The nanobody covered a patch of NifX, a nitrogen fixation protein from Kyrpidia spormannii, where a helix, a pair of strands and the neighbouring loops come together. The helix and a nearby loop offered mostly nonpolar side chains, while the strands presented charged groups and exposed backbone. Every structure and every effect on binding described here came from computation, not from measurement.

Target sequence: MKVAFATEDGVTVNCHFGHAQSFDIYEIGTEGSRFLERRMIEDGEEEVQRIDGRIEAIRDCAILYVNAIGAAAAARVTRARIHPVKVREGEPLVSILADMHRVLTHNPPPWLRKILMSEAGAANSSGP

Starting nanobody: QVQLQESGGGLVQAGGSLRLSCAASGTPVRPPISGWYRQAPGKEREFVAAINESGGAAYADSVKGRFTISRDNAKNTVYLQMNSLKPEDTAVYYCAVLAPGENTYFYAVYWGQGTQVTVSS

Modelled complex:
Amino acid sequence: MKVAFATEDGVTVNCHFGHAQSFDIYEIGTEGSRFLERRMIEDGEEEVQRIDGRIEAIRDCAILYVNAIGAAAAARVTRARIHPVKVREGEPLVSILADMHRVLTHNPPPWLRKILMSEAGAANSSGP
Amino acid sequence: QVQLQESGGGLVQAGGSLRLSCAASGTPVRPPISGWYRQAPGKEREFVAAINESGGAAYADSVKGRFTISRDNAKNTVYLQMNSLKPEDTAVYYCAVLAPGENTYFYAVYWGQGTQVTVSS
């Protein structure tokens, strides 16, 4: 599955979702993680355009790591089937990725189990 | 297997300087993220500094302006220049890298064994 980090330095989560100028995208699984790319954001002038642009940039991601996110933006991110996770300012990506690998292999929390089941269920979501 | 070799720790007086090194081997590519953590006795391991492939770096507030992280891509080595050292900087310093192991598609976080830095007053 893909995860997005709101980061301007590429090493810590340090951005408010609405102000992030880029997202670093990782693919994660039980065997580890892989950096895929940095996606740059083109800012709109209006708040709605800024939020929509950011959601579109990460629409293929299951998880979003941010320092901060407003309630309206979080609701829209969640409607796009992206799980926002707030972390403290400066939380290192290395720490998050190490924890995620361990959690995926042992005891995923309920919200992560739901994401993993949703990915498995996508193959048979159109069934009766 | 990825192996990290740390060096440059030791005893120094307050106000002094040390340079830590972390050489990575056993990986076919340069680590996209490399960094330093530290752990003082009785405390949890804490973030110190990290650097990405493009040279983008971040620092803990407690070390900003005093510590500089850098990298030498040819040697696959990351450095931590520690200036204006304080007794509060006394800790075991750990190198951490995000790197591929045996599987070039998946990356894991690897940790060094740690190097002791002791700053006397």

Residues were numbered sequentially along each chain, not by an antibody scheme. At the start, the binder's Ile33 and Ala50 lay against target Val11, with Ile33 also reaching Leu93 and Val94 in the helix. The binder's CDR3 ran along target residues Glu31 to Arg34. Each design added one mutation to the current lead, initially this starting sequence.

The first design, P31I in CDR1, was predicted to bind more tightly. Neither proline nor isoleucine made a lasting contact with the target, so the interface did not explain the gain. Removing the proline ring may have let the loop settle differently. The mutation was carried forward.

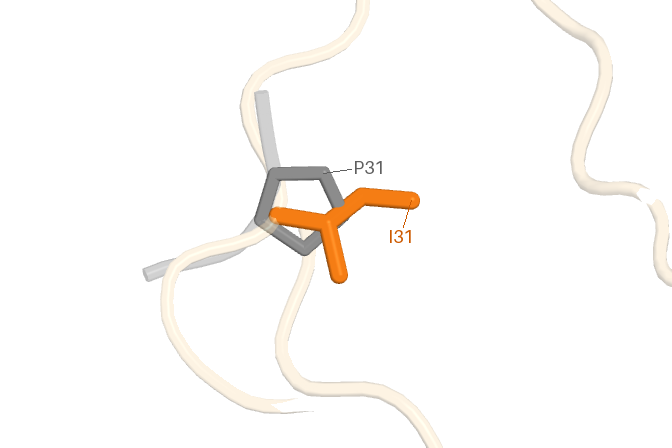
P31I, with no target residue near enough to draw; in the close-ups the old side chain is gray, the new one orange and target residues blue. Only one of the repeated predictions is pictured each time, with dashes for its possible hydrogen bonds; the discussion ignores those that don't recur across predictions.

I33L, also in CDR1, was predicted to bind much more tightly and joined the current lead. Leucine touched the same target residues as isoleucine: Val11, Leu93 and Val94. It branches farther from the backbone, which may have suited this nonpolar patch better. CDR3 contacts shifted too, as binder Tyr105 came against target Glu27, while Leu98 and Val109 gave up contacts with the helix and Tyr107 lost some hydrogen bonding to target Ser33. Binder Arg30 also came near the like-charged target Arg34, so no single contact accounted for the gain.

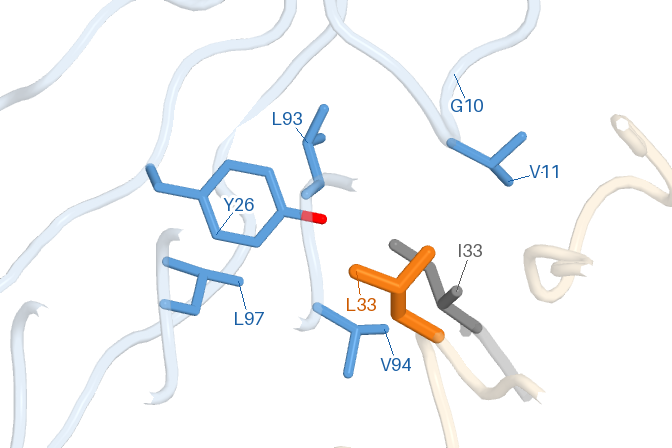
I33L among target Gly10, Val11, Tyr26, Leu93, Val94 and Leu97.

With Y105M in CDR3, predicted binding was much weaker. The tyrosine had rested against target Glu27 and Arg34, hydrogen bonding to the glutamate and, through its backbone, to the arginine. Methionine, with neither ring nor hydroxyl, only grazed Arg34. Binder Tyr107 moved against that arginine, but this apparently did not compensate, and the mutation was dropped.

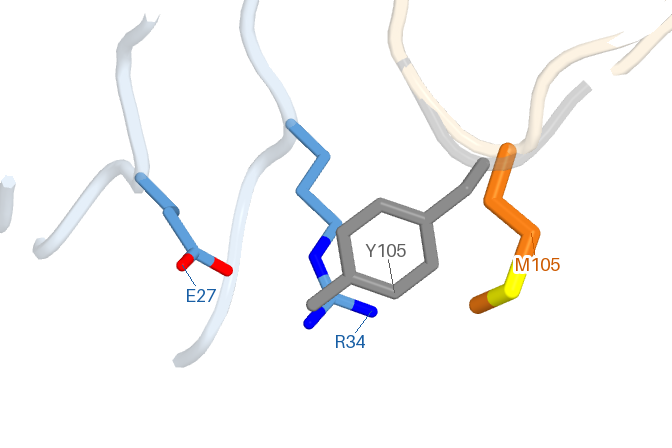
Y105M beside target Glu27 and Arg34.

Y105D was likewise predicted to bind much more weakly than the current lead. Aspartate might in principle have paired with target Arg34, but the short side chain scarcely reached it and kept none of the tyrosine's hydrogen bonds. The neighbouring binder Phe106 also lost its contact with target Glu27.

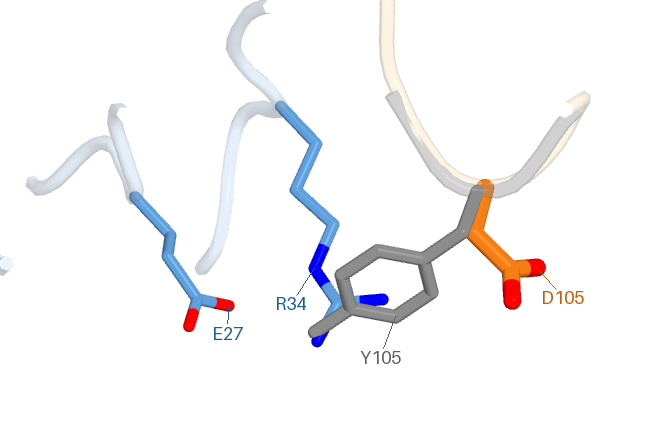
Y105D with target Glu27 and Arg34.

The design carrying A50M in CDR2 was predicted to bind far more weakly. Alanine had touched only target Val11, and methionine extended to Val94 as well. However, binder Leu33 lost target Leu93, and binder Tyr105 no longer lay against Glu27. The longer side chain probably crowded a region that was already filled, so alanine stayed.

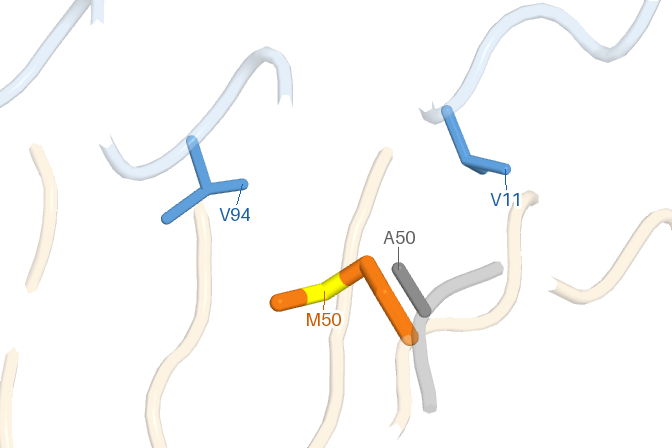
A50M next to target Val11 and Val94.

F106H, in CDR3, gave much weaker predicted binding. Phenylalanine had spread across target Glu27, Glu31, Gly32 and Ser33. With histidine, the complex could not be modelled reliably, leaving no new contacts to compare. A smaller, more polar ring plausibly covered this stretch less well.

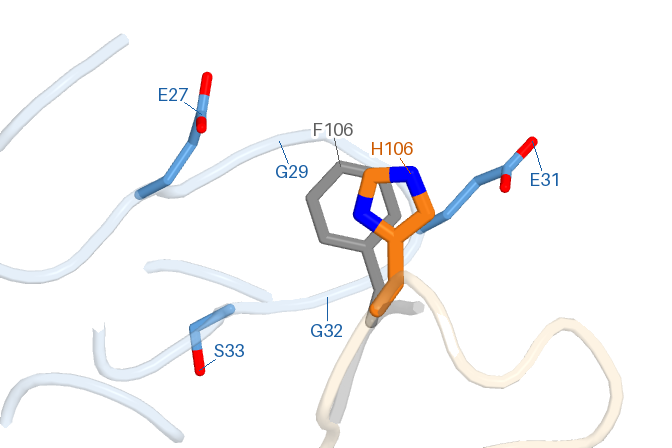
F106H near target Glu27, Gly29, Glu31, Gly32 and Ser33.

One position along, Y107P was predicted to bind much more weakly. The backbone of Tyr107 had been hydrogen bonded to the backbone of target Ser33, and the proline design had no dependable bound arrangement. Proline lacks an amide hydrogen and restricts the chain's angles, either of which could have disrupted pairing with the target strand.

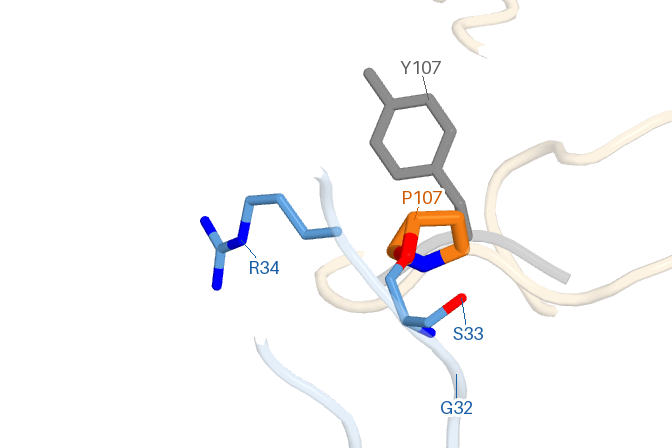
Y107P alongside target Gly32, Ser33 and Arg34.

For F106R, the prediction was also much weaker binding. The phenylalanine's contacts had included target Glu27 and Glu31, both possible partners for a positive charge, yet the arginine design could not be placed on the target with confidence. This suggested that a broad aromatic face mattered more here than complementary charge.

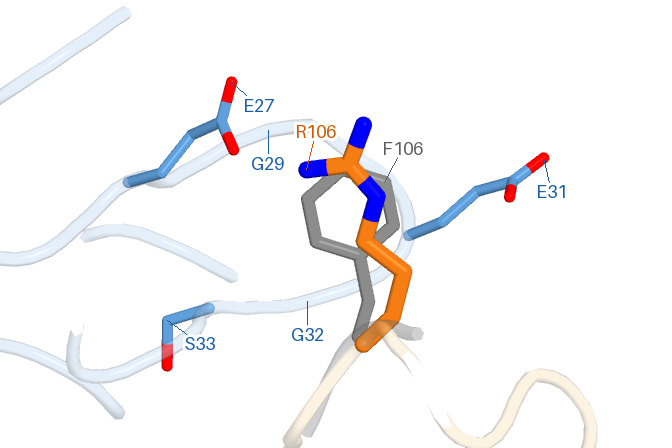
F106R with target Glu27, Gly29, Glu31, Gly32 and Ser33.

Y105F, which removed only a hydroxyl, was predicted to bind far more weakly. The ring still leaned on target Arg34, but the contact with Glu27 and the hydrogen bonds to both residues were gone. In this lead, the hydroxyl seemed to hold the residue in place across the two side chains.

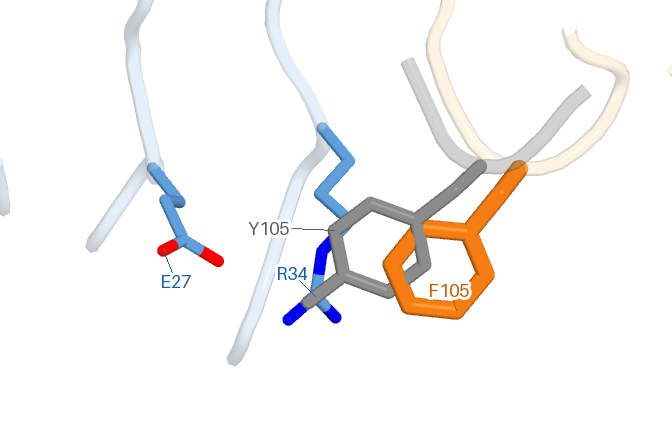
Y105F beside target Glu27 and Arg34.

Back in CDR1, S34I was predicted to bind much more weakly. The binder's serine had only brushed target Val94, and the isoleucine design yielded no trustworthy model of the complex. A bulky, branched side chain may not have fitted there, though the contacts could not establish this. The current lead still held only P31I and I33L.

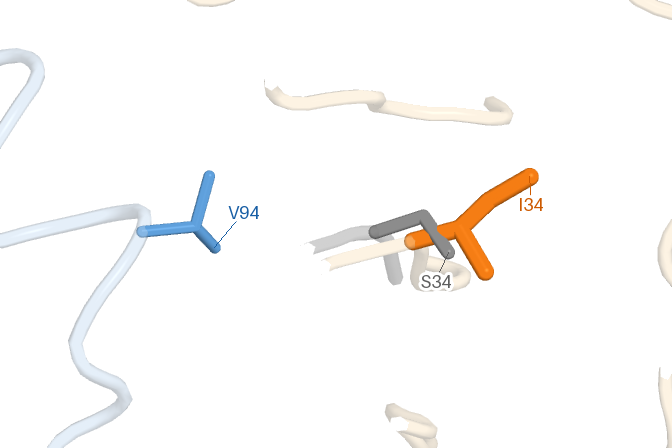
S34I next to target Val94.

The F106W design was predicted to bind more tightly. Tryptophan kept the phenylalanine's contacts with target Glu27, Glu31, Gly32 and Ser33, extended over Ile28 and Gly29, and formed a hydrogen bond to Glu31. Glycines leave the backbone exposed, so the larger flat ring probably found more surface to lie on. Binder Arg30 also no longer sat near target Arg34, which may have eased repulsion. This design became the current lead.

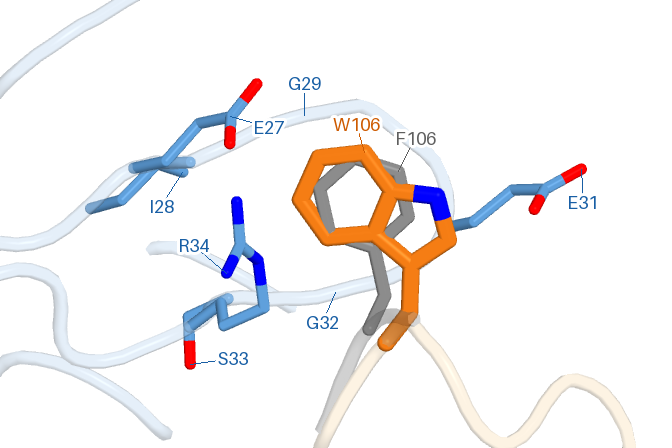
F106W along target Glu27, Ile28, Gly29, Glu31, Gly32, Ser33 and Arg34.

A50L was predicted to bind far more weakly than that lead. Leucine added target Pro92 and Val94 to the alanine's contact with Val11. Meanwhile, binder Asn52 switched its hydrogen bond from the backbone of target Gly10 to that of Asp9, and binder Trp106 lost Gly29. As with methionine, extra bulk seemed to push the rest of the interface out of position, and alanine was retained.

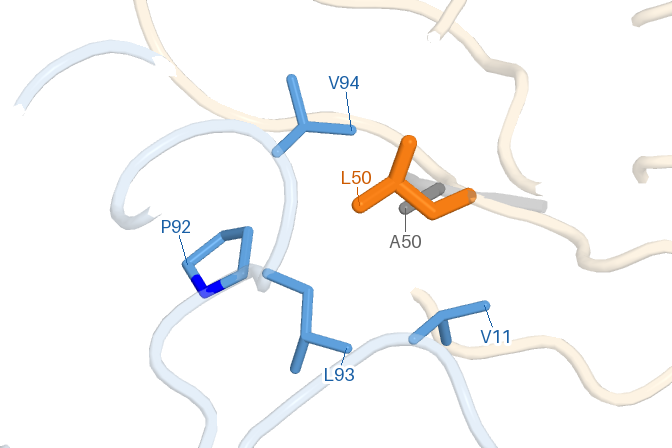
A50L among target Val11, Pro92, Leu93 and Val94.

A108I in CDR3 led to tighter predicted binding. Alanine had hardly reached His101 in the target helix, whereas isoleucine settled against it, probably filling spare room beside the ring. The adjacent binder Val109 exchanged a contact with target Leu97 for one with Val94. The mutation was added to the current lead.

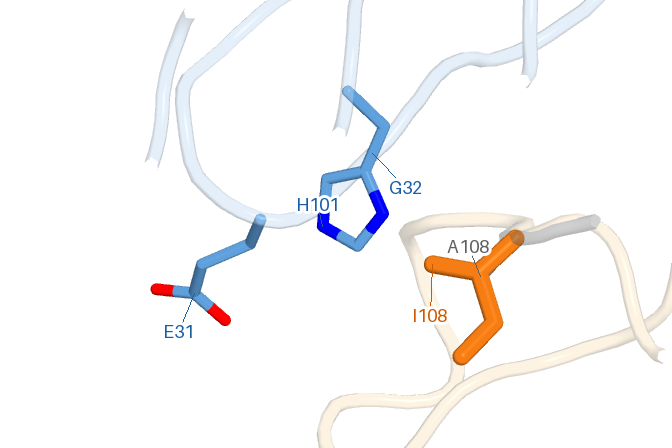
A108I with target Glu31, Gly32 and His101.

On this background, Y105R was predicted to bind about as tightly as the current lead. Arginine lost the tyrosine's contacts and hydrogen bonds with target Glu27 and Arg34, and brought a positive charge close to Arg34. Binder Tyr107 took up contact with that arginine, and Trp106 hydrogen bonded to target Glu31 while losing Gly29. These adjustments may have offset the loss, but with no gain the tyrosine stayed.

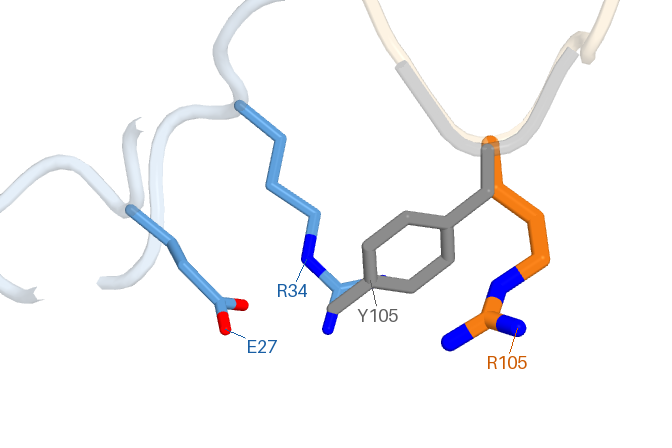
Y105R beside target Glu27 and Arg34.

Y105D, now made on the lead containing Trp106 and Ile108, left predicted binding essentially unchanged and was not kept. Aspartate again made little contact with target Arg34, but this time binder Trp106 and Tyr107 both lay against the arginine, and binder Asn103 against Glu31. The same mutation had been very costly earlier, so a better anchored CDR3 had probably become less dependent on Tyr105. Whether Trp106, Ile108 or both gave this tolerance was not isolated.

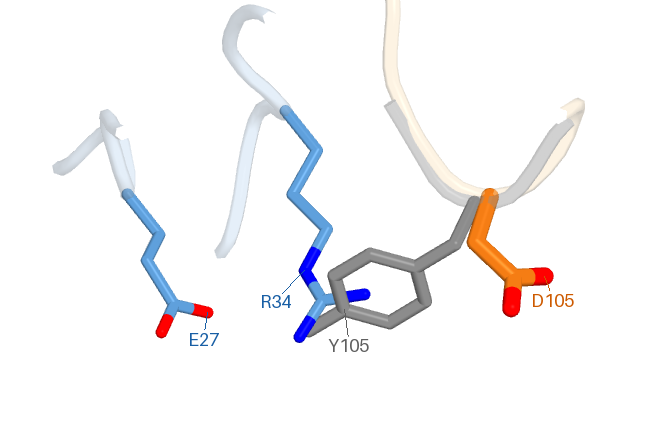
Y105D in the later lead, with target Glu27 and Arg34.

The best design overall combined P31I, I33L, F106W and A108I. It was predicted to bind much more tightly than the starting nanobody, with a confidently modelled interface.

Final nanobody: QVQLQESGGGLVQAGGSLRLSCAASGTPVRIPLSGWYRQAPGKEREFVAAINESGGAAYADSVKGRFTISRDNAKNTVYLQMNSLKPEDTAVYYCAVLAPGENTYWYIVYWGQGTQVTVSS

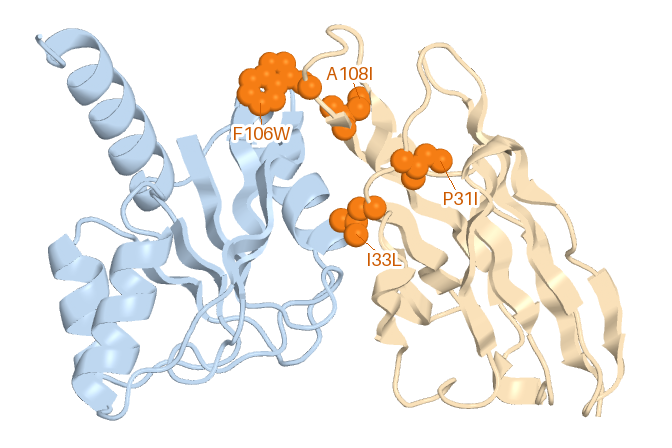
The whole final complex, with the target pale blue, the binder pale orange and the side chains that differ from the start as orange spheres.

Against this target, the predictions favored well-fitted nonpolar side chains around Val11 and the helix: leucine at binder position 33, a small alanine at 50, and isoleucine at 108 against His101. Binder Phe47 against target Pro92 and Val109 against Val94 and Ala98 completed that face, supported by hydrogen bonds from binder Tyr37 to Ser95, Asn52 to Gly10 and Asn103 to Glu31, although none of these positions was varied. Isoleucine was preferred to proline at binder position 31, without a steady contact.

Along the target strands, the predictions favored a large aromatic side chain at binder position 106, ideally tryptophan, and a backbone at 107 free to pair with target Ser33. Tyrosine, linking target Glu27 and Arg34, was the safest choice at 105, though it mattered less once Trp106 and Ile108 were present. The changes to avoid were added bulk at binder positions 34 and 50, histidine or arginine at 106, and proline at 107.